Fitting a nanobody to a SnoaL-like protein

A binding site that mixes oily and charged side chains poses two problems at once. The binder has to cover the nonpolar patches, and it has to do so without stranding a charge away from water or placing it beside a like one. Our target, a SnoaL-like domain-containing protein from Roseobacteraceae, has such a site, with leucines, methionine and aromatic rings lying among acids and arginines.

Target sequence: MSKTTLTRYFDAFNRGDTDAMIDCLAKDVAHYVNEGEVRMGRDAFRDFCGHMARCYDEKLTELVIFEAEDGARGAAEYMVNGTYLETDPGLPEARGQTYRLPAGSFFSLDQGVITRVVTYYNLSDWLRQVS

Starting nanobody: QVQLAETGGGLVQPGGARTLSCAASESFLKFFDVGWYRQAPGKPRELVAEISRNGVTNYGDSLKGRFTISRDNAANTVNLQMNNLAPEDTALYYCNANLVTPPGGERYWGQGTQVTVSS

The two are predicted to dock like this:
């Protein structure tokens, strides 16, 4: 079975390859995290990845990918294993704390290209772990 | 998850005062921008006052001077002091907590507390 777009996307995440992640995305991709405002497009997604990489070092484990029969929708369930490297402004001080968070992502695809990514995790749980 | 609870509502005489308090179930309110809103029957909800996590305040038109918002991070509350109340201040008062960060955001509303100013 050839690797799916979602498999390539998550493999790229875990090796820190932002360019490979971007290659999975539509030019006008919509990116949501929790109840935050949407980030539109590849440039906004790249900026998000850059910010995350400055403040956090994250590895996804226990990854399970679900794909709709028509290939237009997908989901993933995973565990985020992270280290808080540098204080993200407005959040608790980074002291190298480690954290572990169950998380999930939901995807829309058009002809194998990701057009929408929504990621959910429990922000209160993260705040508790890093405070 | 964070839950918000408003207290301090009730019946008050014209010219009177009330302090409303917004408390959170978790000790995280200090990371949130918090606002007080009100809605009278048949009217749109309106901003009363808001306070950023850094303490910067903003007030609805014509309410500055009568209403004061303050944050008590040790008590994990945000309070609204209302003075010189008039019948037009009768409304359901809600607090809202909003955290928007580069990783994401969270938004919470309380159930509201009724303030009724009777003549």
């Amino acid at each position: 079975m050839s690797k799916t777009t979602l498999t390539r996307y998550f493999d790229a995440f875990n090796r820190g390859d932002t360019d490979a992640m971007i290659d999975c995305l539509a030019k006008d991709v919509a990116h949501y995290v929790n109840e935050g405002e949407v980030r539109m497009g590849r440039d906004a997604f790249r900026d998000f990845c850059g910010h995350m990489a400055r403040c956090y070092d994250e590895k996804l484990t226990e990854l399970v990918i679900f794909e709709a029969e028509d290939g237009a929708r997908g989901a993933a369930e995973y565990m985020v294993n992270g280290t808080y490297l540098e204080t993200d402004p407005g959040l608790p001080e980074a002291r190298g704390q480690t954290y572990r968070l169950p998380a999930g992502s939901f995807f829309s695809l058009d002809q194998g290209v990701i057009t929408r990514v929504v990621t959910y995790y429990n922000l209160s749980d993260w705040l508790r772990q890093v405070s | 998850q964070v839950q918000l609870a408003e207290t301090g509502g009730g019946l008050v005489q014209p010219g009177g005062a009330r302090t409303l308090s917004c408390a959170a179930s978790e000790s995280f309110l200090k990371f949130f921008d918090v606002g007080w809103y009100r809605q009278a029957p048949g009217k749109p909800r309106e901003l009363v006052a808001e306070i950023s996590r850094n303490g910067v305040t903003n007030y609805g038109d014509s309410l500055k001077g009568r209403f004061t918002i303050s944050r008590d991070n040790a008590a994990n509350t945000v309070n609204l002091q209302m003075n010189n109340l008039a019948p037009e201040d009768t409304a359901l008062y809600y607090c809202n907590a909003n955290l928007v960060t580069p990783p994401g955001g969270e938004r919470y509303w309380g159930q509201g507390t009724q303030v009724t100013v009777s003549s």

Every structure and outcome here is a computer model's prediction, and none comes from an experiment. Residues are numbered sequentially along each chain, without an antibody numbering scheme. All mutations are in the nanobody, and each mutant is compared with the working design, the best one so far.

What does R53->W/T101->L/R107->Y do to the starting design? R53 in CDR2 grazes target G90. In CDR3, T101 rests on target L91, and the backbone of R107 hydrogen-bonds to target E35.

Result: The predicted effect is negative, and the model cannot place the nanobody with confidence. Three polar side chains become more hydrophobic together, so the cause cannot be assigned.

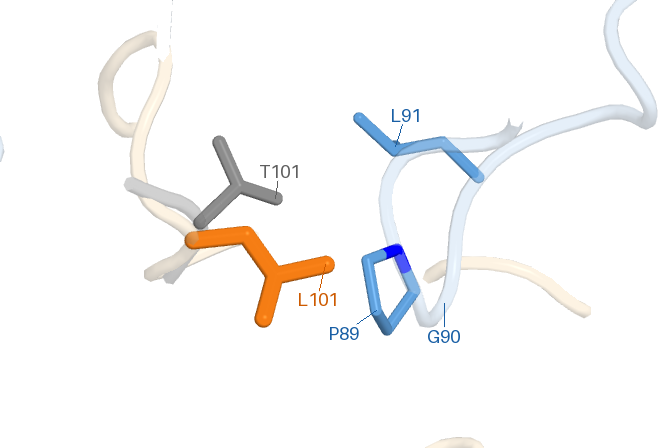
T101->L near target P89, G90 and L91, with the old side chain gray, the new one orange and target residues blue. Only one of the repeated predictions is pictured each time, with dashes for its possible hydrogen bonds; the text goes by what most predictions agree on, which may be fewer bonds.

How about F31->Y/E106->Q? F31 in CDR1 lies against target L91 and P92. E106 in CDR3 hydrogen-bonds to target N34, touches L123 and sits near the acidic E35.

Result: Predicted affinity rises, and this becomes the working design. Y31 keeps the ring's contacts, Q106 hydrogen-bonds to target E35, and G105 gains a backbone bond to target V33. Replacing an acid with an amide plausibly relieves repulsion, though the two mutations are not separated here.

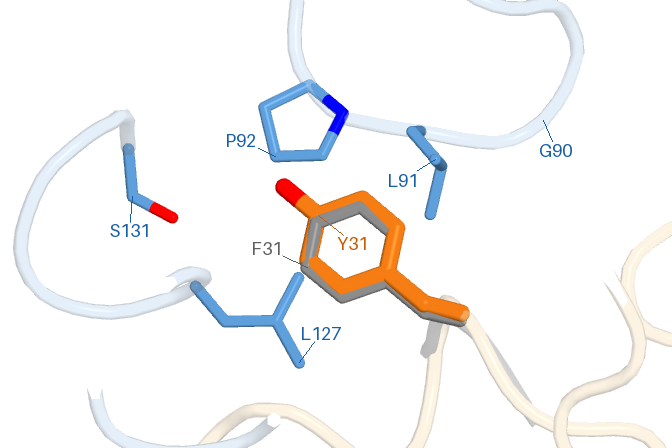
F31->Y beside target L91 and P92.

What happens with Y31->F/R107->H? Y31 covers target L91 and P92, while R107 leans on target E35 and bonds to it through the backbone.

Result: Computed binding is about level, so the working design stays. Both new residues keep those contacts, although G105 loses its bond to target V33. The tyrosine hydroxyl seems dispensable, which hints that Q106 supplied the earlier gain.

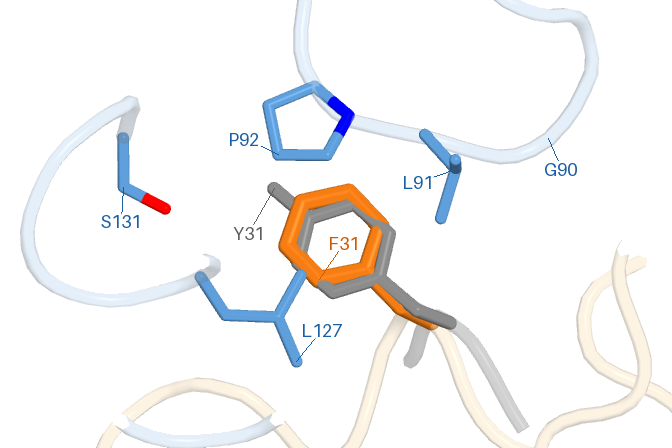
Y31->F beside target L91 and P92.

What if CDR1 takes F28->E/Y31->M? F28 lies across S124, L127 and R128 on a target helix, and Y31 meets the target loop at L91 and P92.

Result: This is a far poorer predicted binder, with no reliable docking arrangement. Losing both rings probably removes too much nonpolar contact, even though a glutamate could in principle pair with target R128.

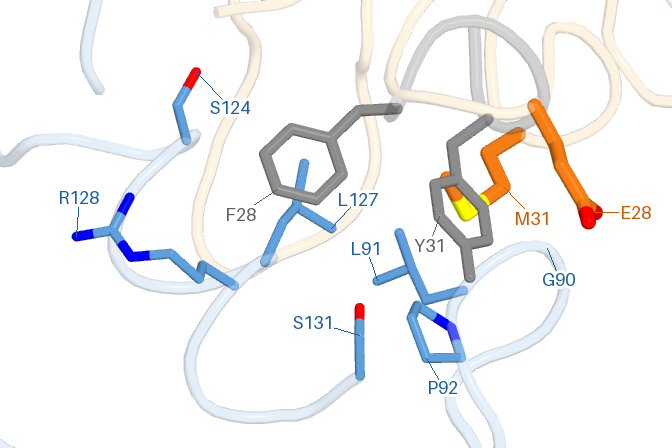
Y31->M and F28->E near target L91, P92, L127 and R128.

How does CDR3 respond to L99->I/P102->Y/G105->Y? L99 touches target L91, L123 and L127. P102 touches target H51 and bonds through its backbone to R39, while G105 makes backbone bonds to target V33 and E35.

Result: Predicted affinity holds steady, and the mutations are left behind. Y102 adds contact with target F48, but I99 loses target L91, and Y105 rests on target E35 without the backbone bonds. Gains and losses may cancel.

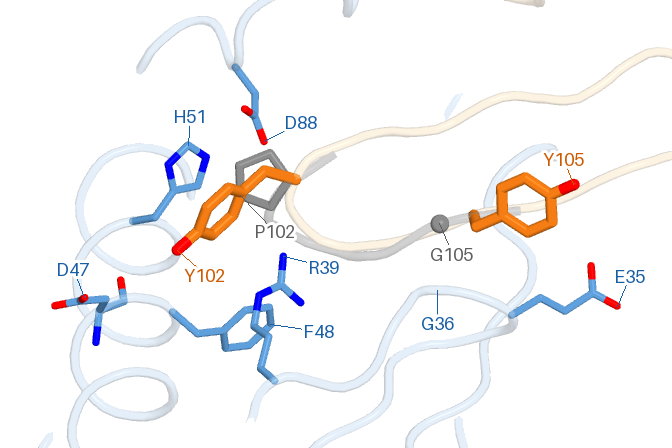
P102->Y and G105->Y near target E35, R39, F48 and H51.

What comes of G105->R/Y108->K? G105 has its backbone bonds to target V33 and E35, and Y108, late in CDR3, brushes target S124.

Result: Computed binding goes down. R105 keeps only the E35 bond, and K108 still just brushes target S124. Q106 switches from target E35 to S124, while L99 loses target L91 and P103 loses target Y56. A shifted loop may be responsible.

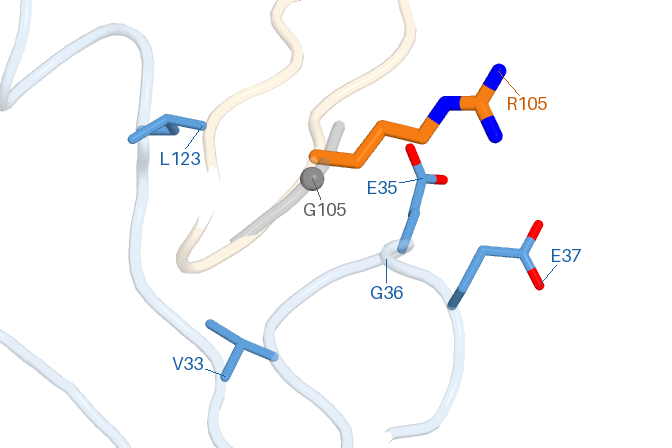
G105->R near target V33, E35 and E37.

What about P102->E/P103->L/G105->F? P102 meets target R39 and H51, P103 sits on target M52 and Y56, and G105 pairs with the target backbone at V33 and E35.

Result: The mutant is a better predicted binder and becomes the working design. E102 forms a salt bridge with target R39. L103 contacts target M52, Y56, L91, L123 and W126, and its backbone bonds to Y121. F105 pairs with the backbone of target N34, while Q106 and R107 lose their bonds to target E35. A charge pair and a better-filled hydrophobic pocket are plausible reasons, but the three mutations share the credit.

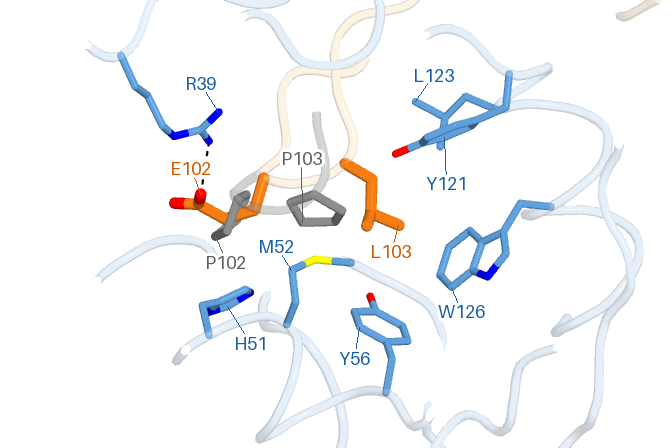
P103->L and P102->E among target R39, M52, Y56, L123 and W126.

What follows from Y31->D/Y108->T? Y31 covers target L91 and P92, and Y108 now hydrogen-bonds to target S124.

Result: Predicted affinity falls sharply. D31 only skims the target loop, and T108 has no lasting contact. A small, charged side chain is a poor cover for leucine and proline, making position 31 the likelier cause.

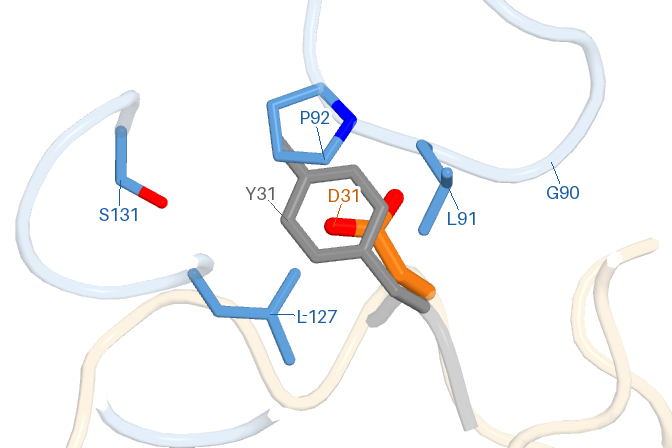
Y31->D near target G90, L91 and P92.

What does E26->D/F105->R change? E26 in CDR1 forms a salt bridge with target R128, and F105 has its backbone bond to target N34.

Result: The two designs are about even by the score, and the working design stands. The shorter D26 loses the bridge, while R105 keeps the backbone bond and forms a bridge to target E37. One charge pair may replace the other, or neither may matter much.

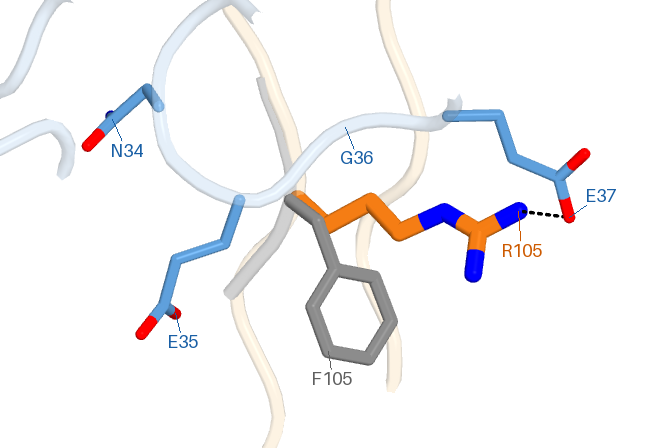
F105->R beside target N34, E35 and E37.

How does E102->R/L103->P fare? E102 pairs with target R39, and L103 occupies the pocket lined by target M52, Y56, L91, L123 and W126.

Result: Computed binding goes down steeply. R102 retains a backbone bond to target R39 but has no salt bridge, and P103 touches only target F48 and M52. The reversed charge and the emptier pocket could each contribute.

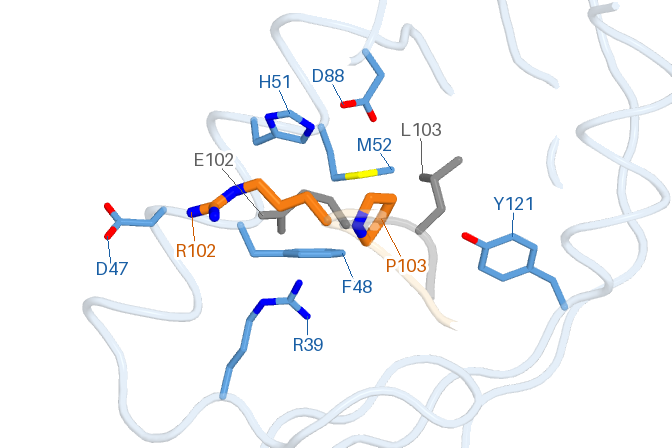
L103->P and E102->R near target R39, F48, H51 and M52.

And V56->A/L103->D? The nanobody's V56, in CDR2, has no lasting contact with the target, while L103 sits in the hydrophobic pocket.

Result: The predicted effect is strongly negative. A56 also stays clear of the target. D103 touches only target F48 and M52 and lies near the like charge of target D88. An acid in these oily, partly acidic surroundings is the probable cause.

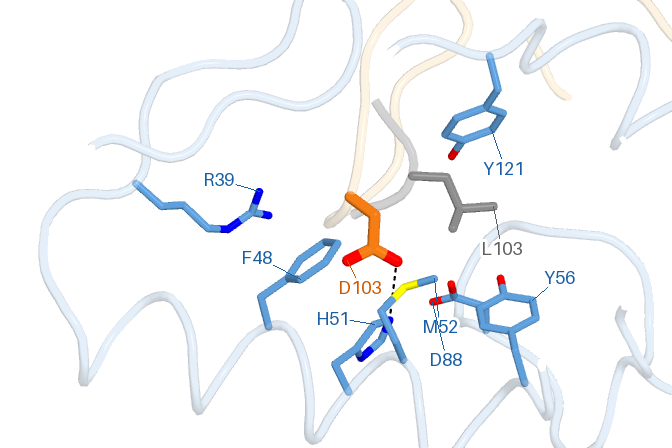
L103->D near target F48, M52 and D88.

What happens under E26->L/Y108->H? E26 bridges to target R128, and Y108 hydrogen-bonds to target S124.

Result: Predicted affinity is essentially unchanged, and neither mutation is kept. Both bonds disappear, while F28 gains contact with target R128 and Q106 bonds to target S124. The lost bonds appear replaceable, perhaps because these other residues compensate.

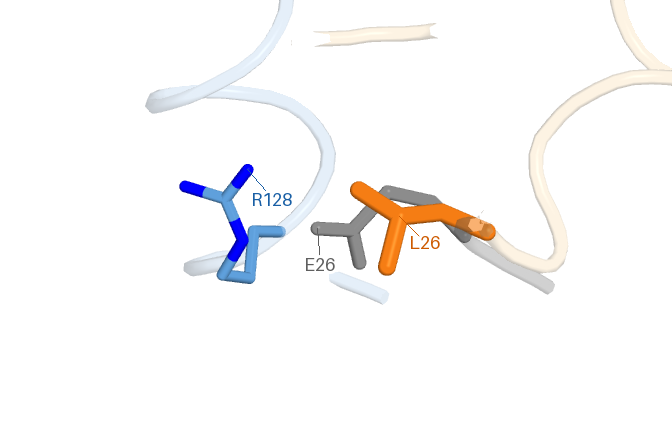
E26->L beside target R128.

Where does R53->S/Y108->W lead? R53 rests on target G90, and Y108 has its bond to target S124.

Result: This mutant is superior by the score and becomes the working design. S53 makes no lasting contact, and W108 only grazes target S124. F28 gains contact with target S124 and R128, while L99 loses target L123. The new side chains' own contacts do not explain the gain, which may be indirect.

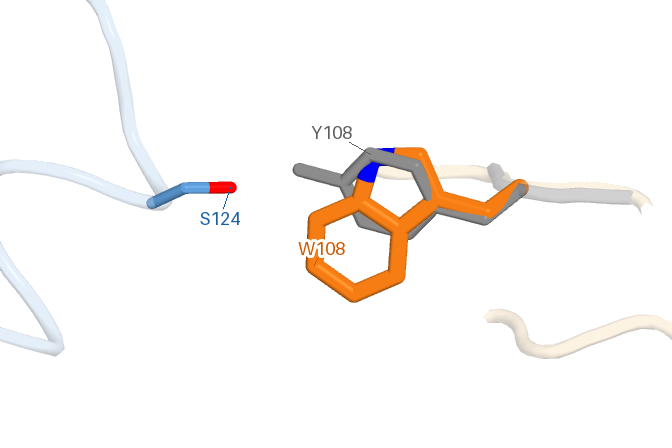
Y108->W beside target S124.

What is the effect of E26->W/F28->M? E26 lies against target R128 and pairs with its charge, and F28 spans target S124, L127 and R128.

Result: The mutant is a much poorer predicted binder. W26 skims target S124 and L127, and M28 touches target L127 and S131, so neither holds R128. Position 26 has tolerated other residues, which points toward the loss of F28, although tryptophan's bulk could also matter.

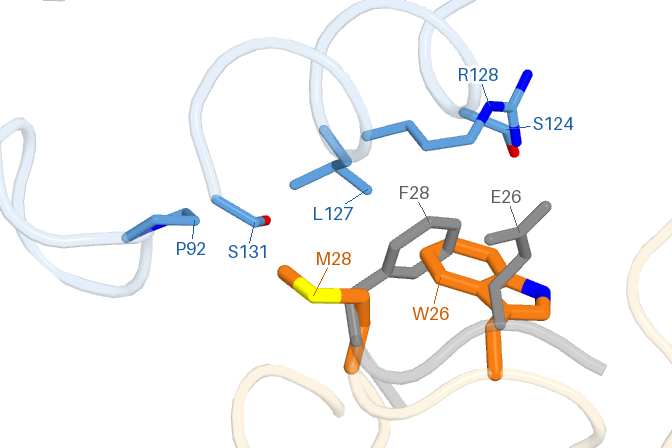
F28->M and E26->W near target S124, L127, R128 and S131.

What about V56->I/N98->D/L99->I? Neither V56 nor CDR3's N98 has a lasting target contact, and L99 rests on target L91.

Result: Computed binding barely moves, so the working design is retained. I56 and D98 stay off the target, and I99 touches it only lightly. New hydrogen bonds, from L103 to target N34 and from Q106 to target S124, may offset the looser fit.

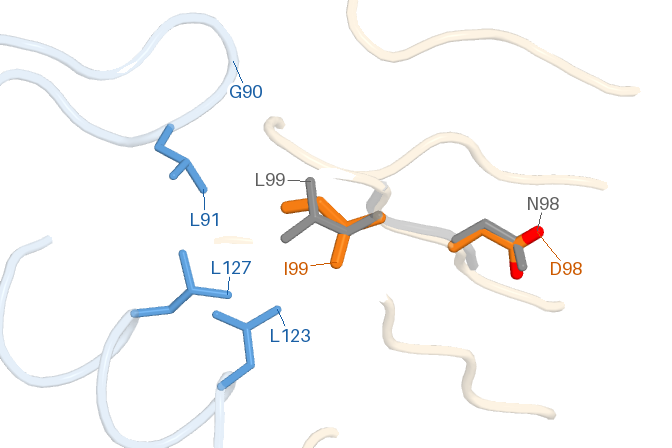
L99->I and N98->D near target G90, L91 and L123.

How does Y31->F/L103->D compare? Y31 covers target L91 and P92, and L103 fills the pocket around target M52, Y56 and W126.

Result: Predicted affinity falls a long way, and the model finds no dependable placement. Phenylalanine at 31 was tolerated earlier, so the aspartate in the pocket is the likely cause.

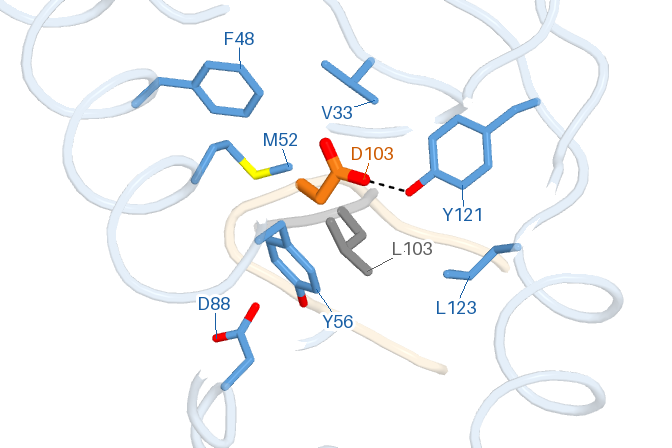
L103->D near target M52, Y56, D88 and L123.

What does F28->S/Y31->D do? F28 lies along the target helix at S124, L127 and R128, and Y31 against target L91 and P92.

Result: The mutant is far inferior by the score, and its position on the target is uncertain. Small polar side chains presumably cannot replace the broad nonpolar faces of the two rings.

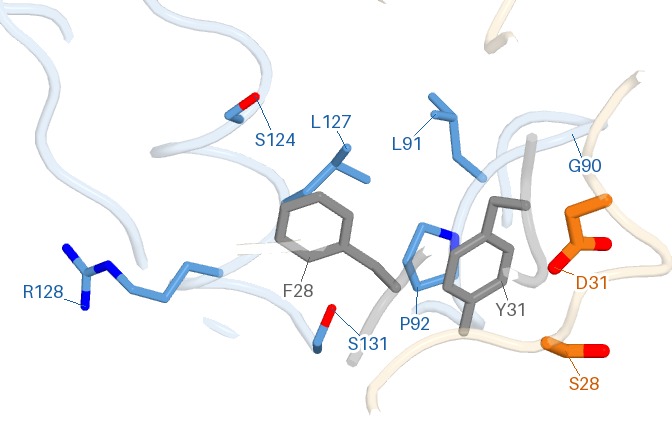
Y31->D and F28->S near target L91, P92, L127 and R128.

What comes of E26->I/Y31->K/F105->L? E26 pairs with target R128, Y31 covers target L91 and P92, and F105 bonds to the backbone of target N34.

Result: The predicted effect is strongly negative, with no convincing complex. Positions 26 and 105 have accepted other side chains, so lysine in place of the ring at 31 is the main suspect, though it is not tested alone.

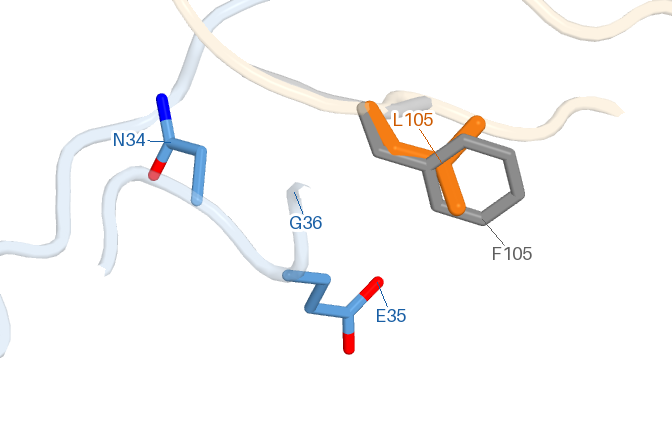
F105->L near target N34, E35 and G36.

The best design overall carries F31->Y/R53->S/P102->E/P103->L/G105->F/E106->Q/Y108->W. It is a far better predicted binder than the start, although the model has only moderate confidence in its interface.

Final nanobody: QVQLAETGGGLVQPGGARTLSCAASESFLKYFDVGWYRQAPGKPRELVAEISSNGVTNYGDSLKGRFTISRDNAANTVNLQMNNLAPEDTALYYCNANLVTELGFQRWWGQGTQVTVSS

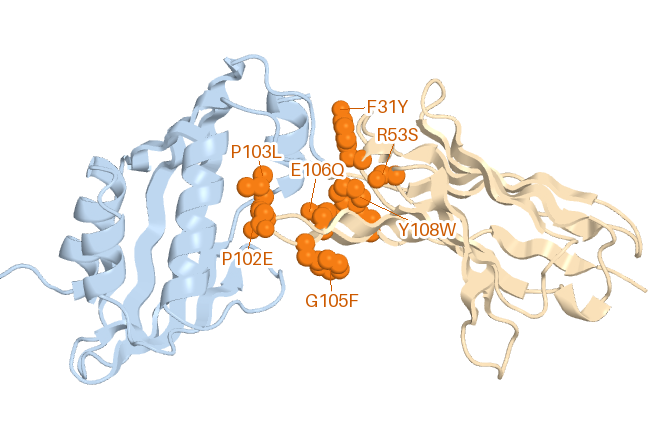
The final complex, with the target pale blue, the nanobody pale orange and the side chains that differ from the start as orange spheres.

For this target, the predictions favor nonpolar contact from two loops. In CDR3, they favor leucine at 103, in the pocket formed by target M52, Y56, L91, L123 and W126, supported by L99 and T101 against target L91. In CDR1, they favor phenylalanine at 28 against target L127 and R128, and either tyrosine or phenylalanine at 31 over target L91 and P92.

Around those anchors, the favored pattern is glutamate at 102 facing target R39 and a neutral amide at 106, where an acid sat close to target E35. Position 105 contributes a backbone bond and accepts more than one kind of side chain, and the salt bridge from position 26 seems optional. S53 and W108 are favored as a pair, for reasons the contacts leave unclear.

The predictions argue against aspartate at 103, against arginine at 102 combined with proline at 103, and against giving up the ring at 28 or 31. Because every mutant carries several mutations, these preferences are inferences, strongest where different combinations agree.